Engineer: The target is a bacterial transferrin-binding protein-like solute binding protein: SASNLLSGTFTANYGAGTLEGTLTGTGTAVSSLSLDGVAFNPGTAAFAGLATANGTAGVDNSGVVQGQFFGANASALAGIAQFNNVSYNTAFGGAKN

The starting nanobody, numbered sequentially rather than by an antibody scheme, is: QVKLQESGGGLVQPGESLTLSCAVSVRDYTIYYMGWYRQAPGKQREMVASISITGKAYYLDSVKGRFTVSRDNTKNTVKLQMNSLKPEDTAIYYCNAETLENRRAVHYWGQGTQVTVSS

Here is the predicted structure of the unmutated complex.
């Protein structure tokens, strides 16, 4: 079975240590992923947290997110989100706004 | 280590308003989502409203426009303003906080507060 693949732009808030963005894609089950519960430690390249997906089975706000920044000045990111509804499992990539 | 205390439930007439409040006591965990679920007799618990650490709110379709969720991240409190209450809103309302522990989403629940809207 195919995983959802989403992309978009992101904003990192270094004062609060939070990451925010809405990612979209061509996946059949998930239309959007909101990175609205994701945090990172200053000085590391990794982020983790929770995300909300909207898709064919409705909204799911329990997606477990793991990922990393890369590129100069954390210009890009990649990660995965895993949901209790496995049809929502998602890979994603993004660029800094 | 996460404790939730609800308040604000009660008995009201249709069309009236209530405000539910929940204080969340936490040590060593980030609360990524806070919110409210409800369970009526004979039905499954359903999400009513959820609000993320960045302030994005999500609502059950049947309550949109009538209910508003808000959170105070400094005090770790979440409130549900319930306006234009209907008998079908009658349920036990549970405060919920969602953390990330050992790479898994973990839900913590309050004891529940009864909301009864007379018919």
């Amino acid at each position: 079975s195919a995983s959802n693949l989403l992309s978009g732009t992101f904003t990192a808030n270094y004062g609060a240590g939070t990451l925010e963005g809405t990612l979209t894609g061509t996946g059949t089950a998930v239309s959007s992923l909101s990175l609205d519960g994701v945090a990172f430690n200053p000085g590391t390249a990794a982020f983790a947290g929770l995300a909300t997906a909207n898709g064919t089975a409705g909204v799911d706000n329990s997606g477990v997110v793991q990922g990393q920044f890369f590129g100069a000045n954390a210009s890009a990111l990649a990660g995965i989100a895993q949901f209790n509804n496995v049809s929502y499992n998602t890979a994603f990539g993004g660029a800094k706004n | 280590q996460v404790k939730l205390q609800e308040s604000g439930g009660g008995l009201v007439q249709p069309g009236e308003s209530l405000t539910l409040s929940c204080a969340v006591s936490v040590r060593d965990y980030t609360i990524y989502y806070m919110g409210w679920y409800r369970q009526a007799p004979g039905k499954q618990r359903e999400m009513v409203a959820s609000i993320s650490i960045t302030g994005k709110a999500y609502y059950l379709d049947s309550v949109k426009g009538r209910f508003t969720v808000s959170r105070d991240n400094t005090k770790n409190t979440v409130k549900l303003q319930m306006n234009s209450l209907k008998p079908e809103d009658t349920a036990i309302y549970y405060c919920n906080a969602e953390t990330l522990e050992n790479r898994r989403a973990v839900h913590y629940w309050g004891q529940g507060t009864q909301v009864t809207v007379s018919s």

Analyst: Every structure and outcome here comes from a prediction model, and none is a measurement.

Engineer: The first mutant changes binder Tyr32 to Lys and Ser52 to Tyr. Tyr32, in CDR1, rests on target Gly37, Gly49 and Leu50, while Ser52, in CDR2, hydrogen-bonds to the backbone of target Asp36. What happens?

Analyst: It is a poorer predicted binder than the start, with no reliable placement. A large ring may not fit where serine sits so close to the target, though either swap could be responsible.

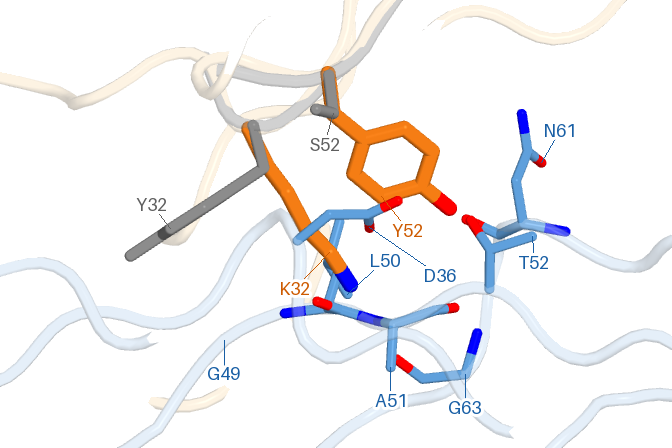
Tyr32 to Lys and Ser52 to Tyr near target Asp36, Gly49 and Leu50, with old side chains gray, new ones orange and target residues blue. Here and below, any dashes link polar atoms that lie close in one sampled model; only those that persist from model to model count as bonds in the text.

Engineer: What about Tyr32 to Gly with Ser50 to Ile? Ser50, in CDR2, hydrogen-bonds to target Asn61.

Analyst: The modelled interaction gets weaker, and the binding position is uncertain. Glycine offers no side chain to cover target Leu50, and isoleucine has no hydroxyl for Asn61, so both losses may matter.

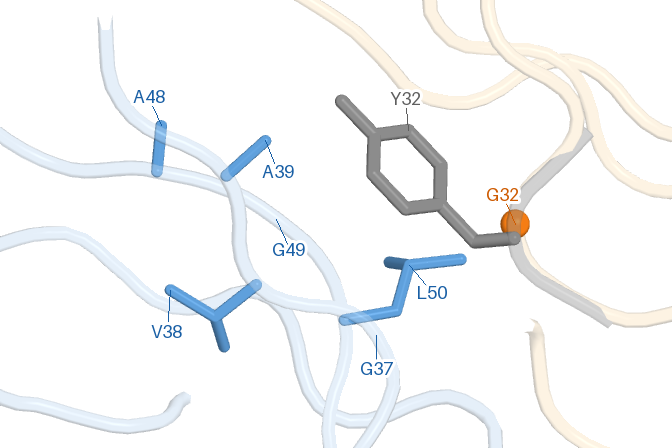
Tyr32 to Gly beside target Gly37, Gly49 and Leu50.

Engineer: Suppose Ser50 to Ile comes instead with Ile53 to Met, at a CDR2 position that only grazes target Asp36 and Gly37.

Analyst: That is less likely to bind, by the model, which finds no convincing arrangement. The shared isoleucine suggests position 50 prefers something small and polar, but it is never tested alone.

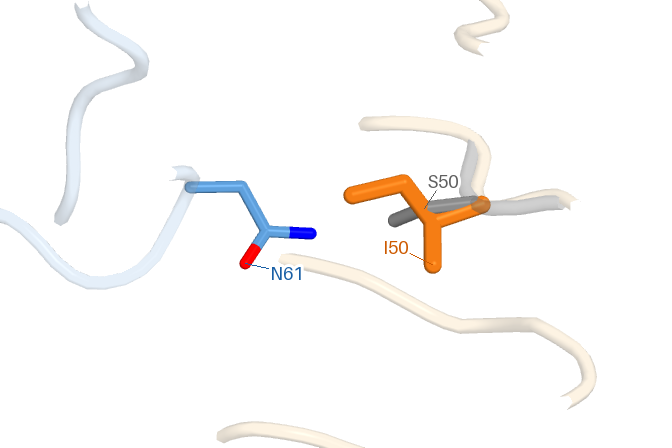
Ser50 to Ile beside target Asn61.

Engineer: In CDR3, take Arg103 to Lys and Ala105 to Phe. Arg103 hydrogen-bonds to target Gln66, and Ala105 just brushes target Leu50, Ser62 and Val64.

Analyst: The pair is predicted to be damaging. With no trustworthy pose, I can only infer that phenylalanine may crowd the space alanine occupies. The starting design remains the incumbent.

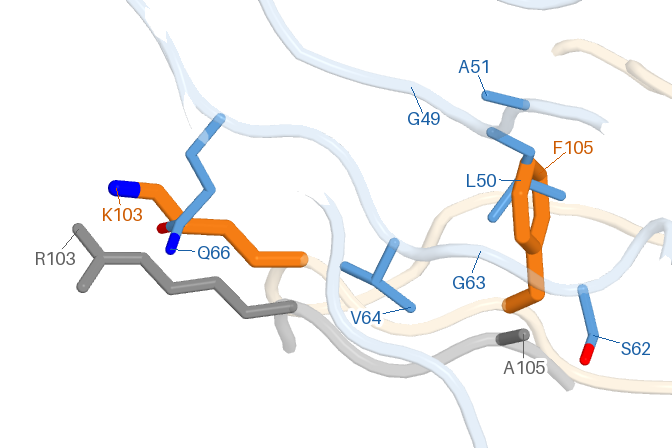
Arg103 to Lys and Ala105 to Phe near target Leu50, Ser62, Val64 and Gln66.

Engineer: How about Tyr32 to Glu, replacing the ring on target Leu50, with Tyr58 to Arg? Tyr58, in CDR2, hydrogen-bonds to target Asp36 and lies against Thr52.

Analyst: This is a far better predicted binder and becomes the incumbent. Glu32 still touches target Gly37 and Leu50. Arg58 forms a salt bridge with target Asp36, hydrogen-bonds to Ser34 and keeps the Thr52 contact. Binder Tyr33 also gains target Ala51, and binder Ala105 settles on target Leu50. The charge pairing looks favorable, but I can't divide the credit between the swaps.

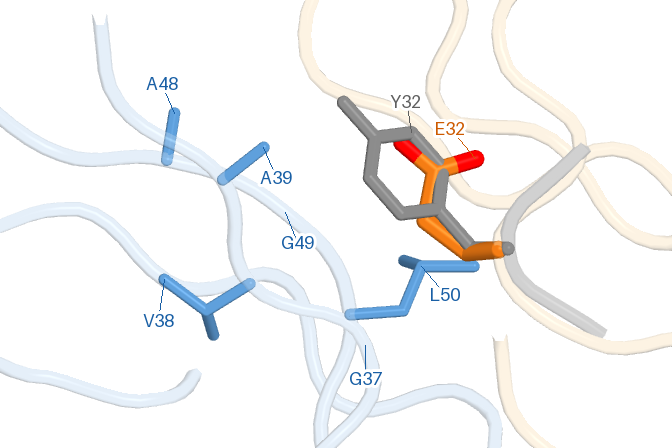
Tyr32 to Glu beside target Gly37, Gly49 and Leu50.

Engineer: From there, consider Tyr33 to Phe and Thr99 to Lys. Tyr33, in CDR1, hydrogen-bonds to target Asp36 and Thr52 and contacts Gly37, Leu50, Ala51 and Asn61. Thr99, in CDR3, skims target Leu50.

Analyst: It is predicted to bind much more weakly. The nanobody shifts, putting Phe33 on target Ala39, Ala48, Gly49 and Leu50, while Lys99 finds no stable partner. The missing hydroxyl probably helps fix the ring's position.

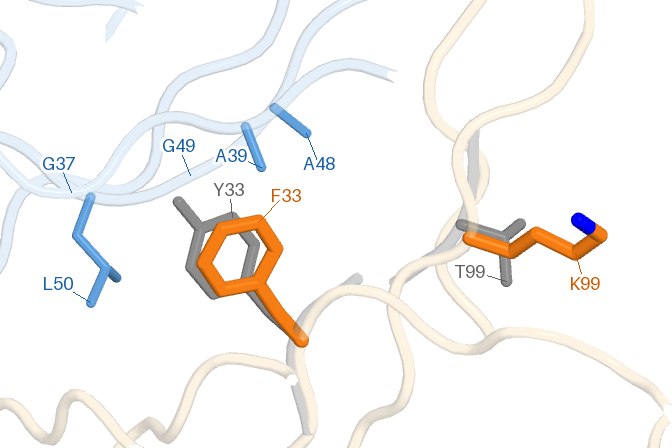
Tyr33 to Phe and Thr99 to Lys with target Ala39, Ala48, Gly49 and Leu50.

Engineer: And Ile53 to Asp with Glu98 to Tyr? Ile53 now leans on target Thr18 and Gly37. Glu98, in CDR3, hydrogen-bonds to target Ser62 and touches Leu50 and Asn61.

Analyst: The modelled interaction gets far weaker. In an altered pose, Tyr98 lies on target Ala48 and Val64, and Asp53 has no lasting contact. Losing the Ser62 bond may hurt, as may placing an acid near target Asp36.

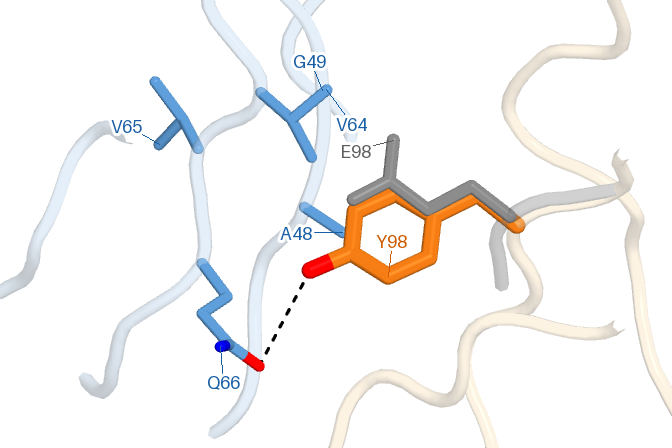
Glu98 to Tyr with target Ala48, Gly49 and Val64.

Engineer: What of Tyr33 to Ala and Ser50 to Pro? Tyr33 bonds to target Asp36 and Thr52, whereas Ser50 now hardly reaches target Asn61.

Analyst: By the model, this mutant is much less likely to bind, and it has no dependable pose. Alanine removes both ring and hydroxyl, and proline could distort the binder's strand.

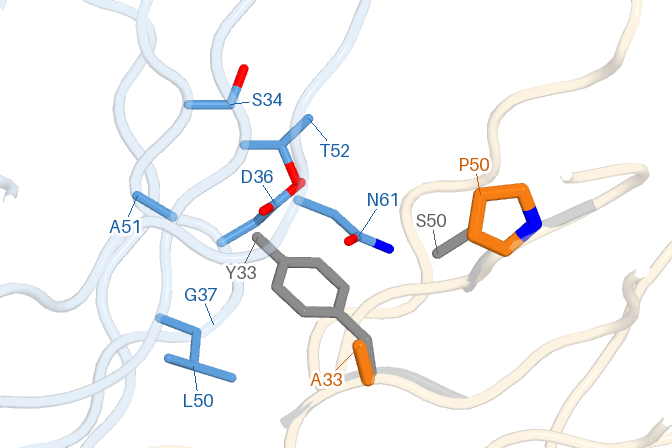
Tyr33 to Ala and Ser50 to Pro near target Asp36, Leu50, Thr52 and Asn61.

Engineer: Now pair Tyr33 to Phe with Ser52 to Gly. Both old residues hydrogen-bond to target Asp36, the serine to its backbone.

Analyst: It is a poorer predicted binder. The docking changes, with Phe33 on target Gly49, Leu50 and Val64, and Gly52 only brushing Leu50. Without those hydroxyls, the ring appears to drift toward a nonpolar patch.

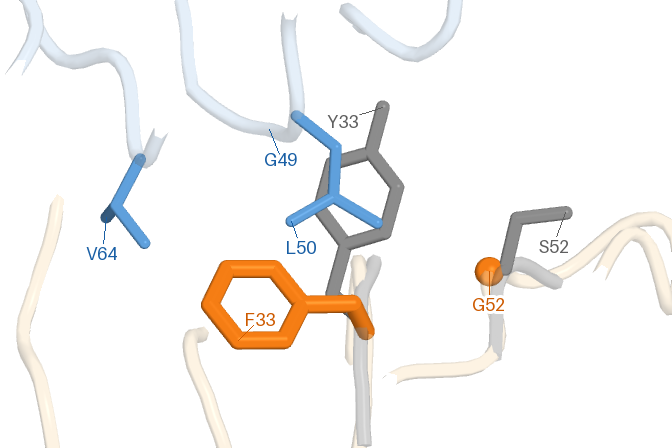
Tyr33 to Phe and Ser52 to Gly with target Gly49, Leu50 and Val64.

Engineer: Take Ser52 to Phe, at that Asp36 contact, and Leu100 to Ala. Leu100, in CDR3, nestles among target Ala48, Gly49, Leu50 and Val64.

Analyst: These swaps are predicted to be very damaging, leaving no credible placement. Phenylalanine may crowd target Asp36, while alanine probably leaves the hydrophobic patch underfilled.

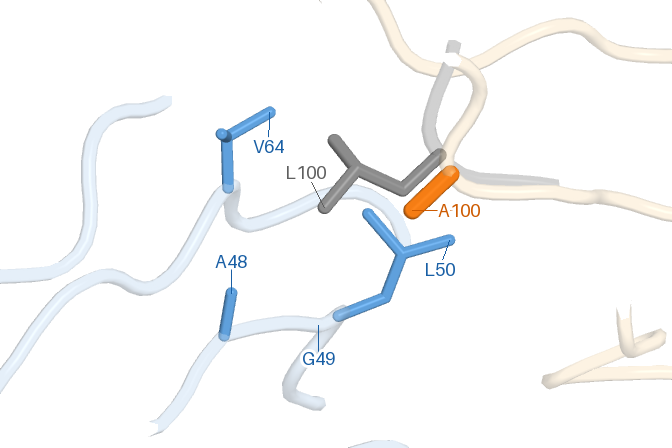
Leu100 to Ala beside target Ala48, Gly49, Leu50 and Val64.

Engineer: What about Leu100 to Trp on that patch, with Arg58 to Glu at the salt bridge to target Asp36?

Analyst: It is predicted to bind far more weakly, and the pose is doubtful. Glutamate would face a like charge on Asp36, and tryptophan may be too large for so shallow a site.

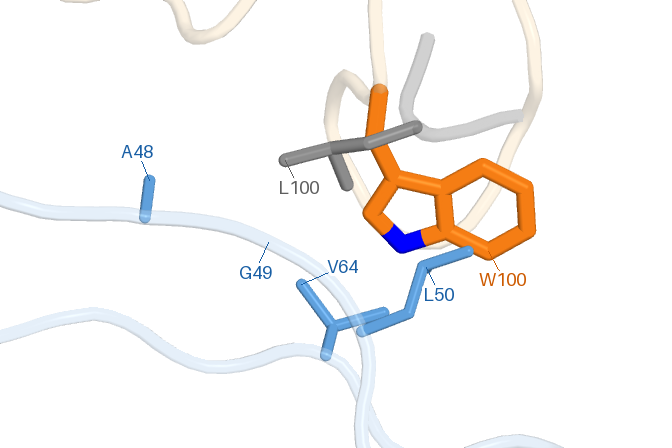
Leu100 to Trp beside target Ala48, Gly49, Leu50 and Val64.

Engineer: Suppose we change Glu32 to Tyr and Arg103 to Leu. Glu32 touches target Gly37 and Leu50, and Arg103 now only grazes target Val64.

Analyst: The modelled interaction gets weaker as the binder relocates. Tyr32 hydrogen-bonds to target Asn41 and lies on Ala39, Phe40 and Ala48. Leu103 meets target Ala45 and Ala46, with a backbone bond to Gln68. This hints that Glu32 helps hold the incumbent's pose, although leucine could also cause the shift.

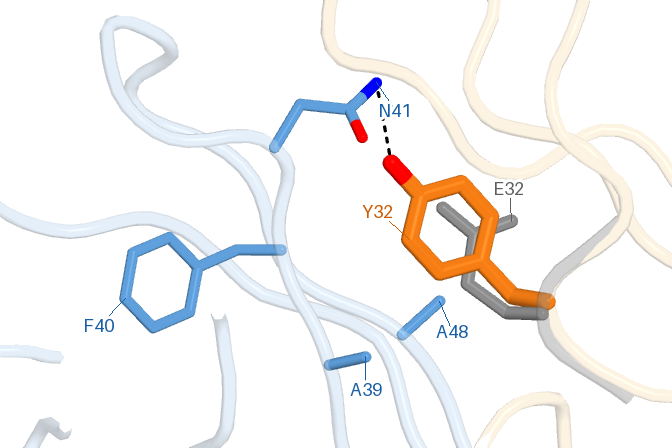
Glu32 to Tyr with target Ala39, Phe40, Asn41 and Ala48.

Engineer: How do Ser50 to Thr and Leu100 to Phe fare? Ser50 sits at the edge of target Asn61, and Leu100 covers the patch around target Val64.

Analyst: The result is a much poorer predicted binder that the model can't place reliably. Smaller and larger replacements for Leu100 have both accompanied losses, suggesting a fit specific to leucine, though each came with another swap.

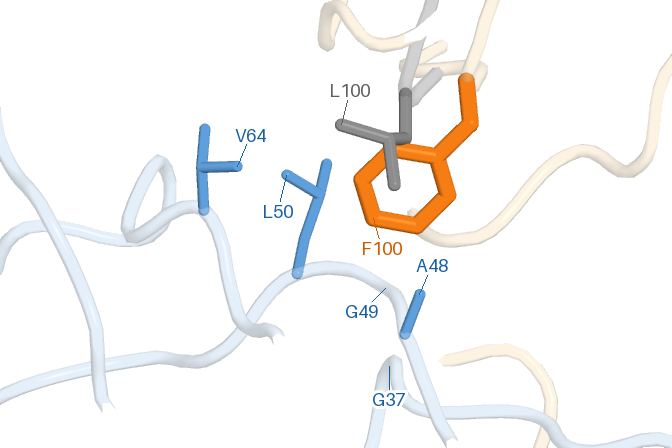
Leu100 to Phe beside target Ala48, Gly49, Leu50 and Val64.

Engineer: Consider Arg58 to Tyr and Arg103 to Met. Arg58 bonds to target Ser34 and Asp36 and touches Thr52, while Arg103 brushes target Val64.

Analyst: This is predicted to bind more tightly, so it is the new incumbent. Tyr58 hydrogen-bonds to target Ser34 and Asp36 and rests on Thr52 and Val59. Met103 lies against target Ala48 and Gln66, where a flexible, uncharged chain may fit well. Binder Glu32 gains a bond to the backbone of target Leu50, binder Ser50 regains target Asn61, and framework Met47 reaches target Val59. Binder Glu32 and Tyr33 lose target Gly37, and Tyr33 also loses Ala51. The salt bridge thus seems dispensable.

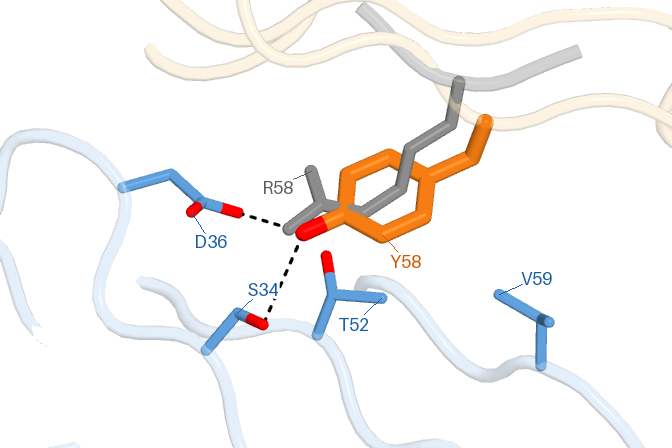
Arg58 to Tyr beside target Ser34, Asp36, Thr52 and Val59.

Engineer: On that design, what about Ile53 to Lys and Arg104 to Ser? Ile53 skims target Asp36 and Gly37, and Arg104, in CDR3, skims target Val64.

Analyst: The pair is predicted to be advantageous, and both swaps carry forward. Lys53 lies against target Gly37 and hydrogen-bonds to its backbone, while Ser104 stays marginal. Binder Met47 adds target Asn61, although binder Glu32 loses target Gly49 and its Leu50 backbone bond. Lysine's new bond, with a positive charge near Asp36, is a plausible explanation, but serine may contribute too.

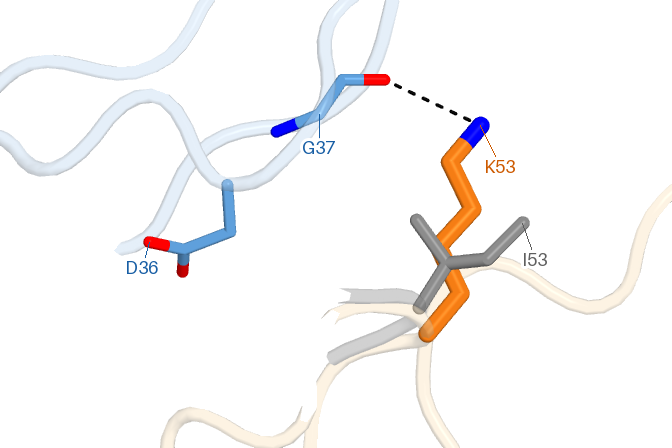
Ile53 to Lys beside target Asp36 and Gly37.

Engineer: And Lys56 to His with Ser104 to Tyr? Lys56, in CDR2, rests against target Asp36, and Ser104 is just within reach of target Val64.

Analyst: That is far less likely to bind, by the model, and no clear pose emerges. Histidine is shorter and mostly neutral, so it may suit Asp36 less well. The earlier contacts say little about tyrosine's effect.

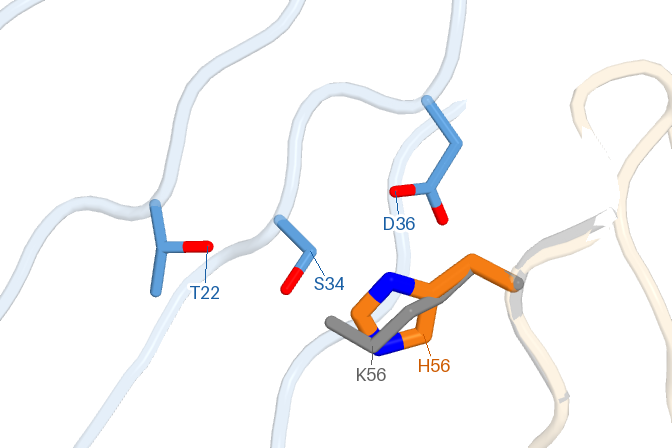
Lys56 to His near target Thr22, Ser34 and Asp36.

Engineer: Take Tyr58 to Arg and Ser104 to Trp. Tyr58 engages target Ser34, Asp36, Thr52 and Val59, while Ser104 grazes target Val64.

Analyst: The modelled interaction gets much weaker, in a different pose. Arg58 makes a salt bridge and a backbone bond with target Asp36, bonds to Thr52 and touches Leu50. Trp104 merely brushes target Ala46 and Gln68. Since arginine served an earlier incumbent, I suspect the bulky ring at 104, though that remains unproven.

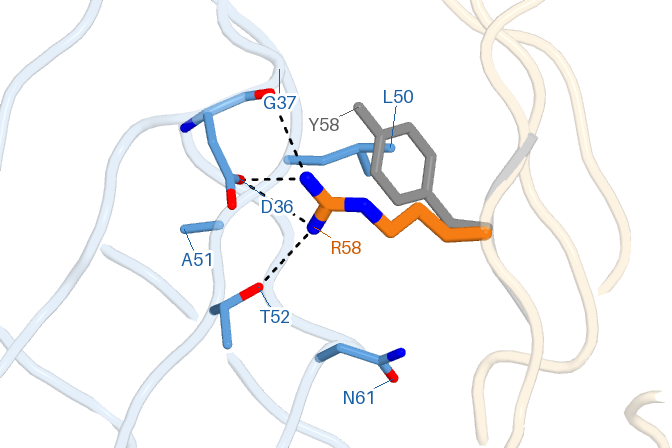
Tyr58 to Arg with target Asp36, Leu50 and Thr52.

Engineer: What about Tyr33 to Phe with Thr99 to Ser? Tyr33 still bonds to target Asp36 and Thr52, and Thr99 hardly meets target Leu50.

Analyst: It is a far poorer predicted binder, without a settled pose. Phe33 has now fared badly with three different partners, which points to the tyrosine hydroxyl as an anchor.

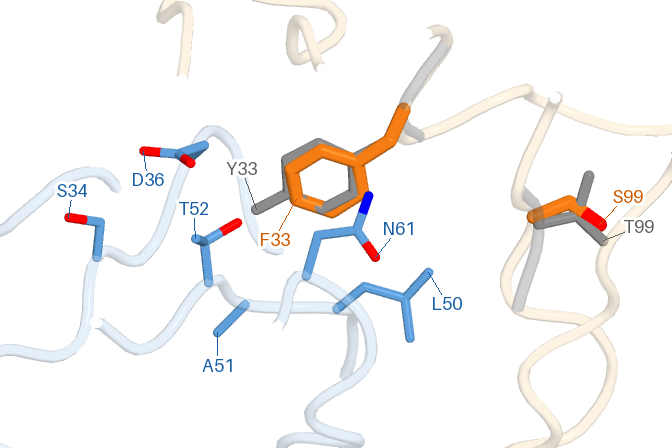
Tyr33 to Phe and Thr99 to Ser near target Asp36, Leu50 and Thr52.

Engineer: And Lys56 to Tyr with Glu98 to Gln? Lys56 touches target Asp36, and Glu98 bonds to target Ser62 beside Leu50 and Asn61.

Analyst: It is predicted to bind much more weakly, with no reliable arrangement. Both swaps remove a charge. Tyrosine can't complement Asp36 as lysine can, and glutamine may accept the Ser62 bond less well.

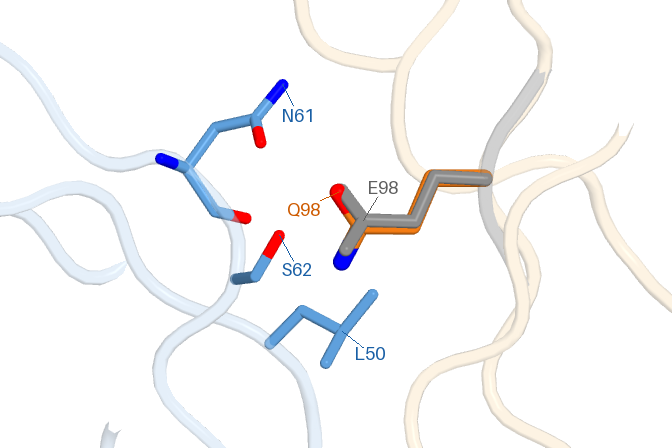
Glu98 to Gln beside target Leu50, Asn61 and Ser62.

Engineer: Which design comes out best overall?

Analyst: The incumbent, carrying Tyr32 to Glu, Ile53 to Lys, Arg103 to Met and Arg104 to Ser, with position 58 back at tyrosine. It is a far better predicted binder than the start, and the model is confident of its interface: QVKLQESGGGLVQPGESLTLSCAVSVRDYTIEYMGWYRQAPGKQREMVASISKTGKAYYLDSVKGRFTVSRDNTKNTVKLQMNSLKPEDTAIYYCNAETLENMSAVHYWGQGTQVTVSS

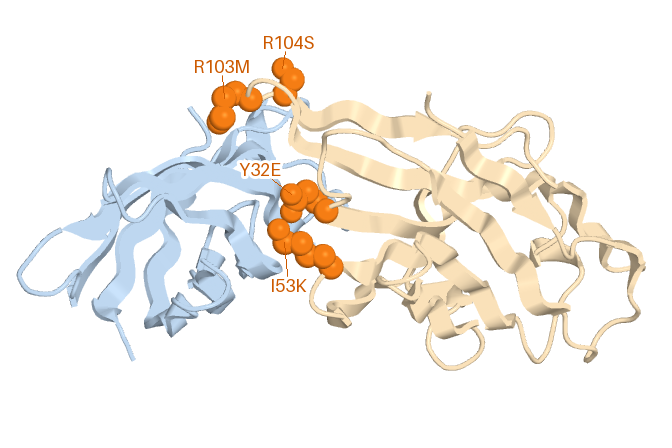
The final complex, with the target pale blue, the binder pale orange and side chains that differ from the start as orange spheres.

Engineer: So what does this target want from a binder?

Analyst: The predictions favor hydrogen bonding around target Ser34, Asp36 and Thr52, supplied by binder Tyr33 and Tyr58, with arginine workable at 58 in one setting. Nearby, they favor a small Ser52 and lysines at 53 and 56, facing target Gly37 and Asp36. The patch at target Gly49, Leu50 and Val64 suits binder Leu100, flanked by Glu32 on Leu50 and Met103 on Ala48 and Gln66. At the target's loop, binder Ser50 bonds to Asn61, and binder Glu98 and His107 bond to Ser62.

The predictions disfavor losing the Tyr33 hydroxyl, placing acids at 53 or 58 near target Asp36, resizing Leu100, replacing Ser50 or Glu98, and putting rings at 52, 56, 104 or 105. Every swap comes paired with another, so these preferences are inferred from patterns across mutants.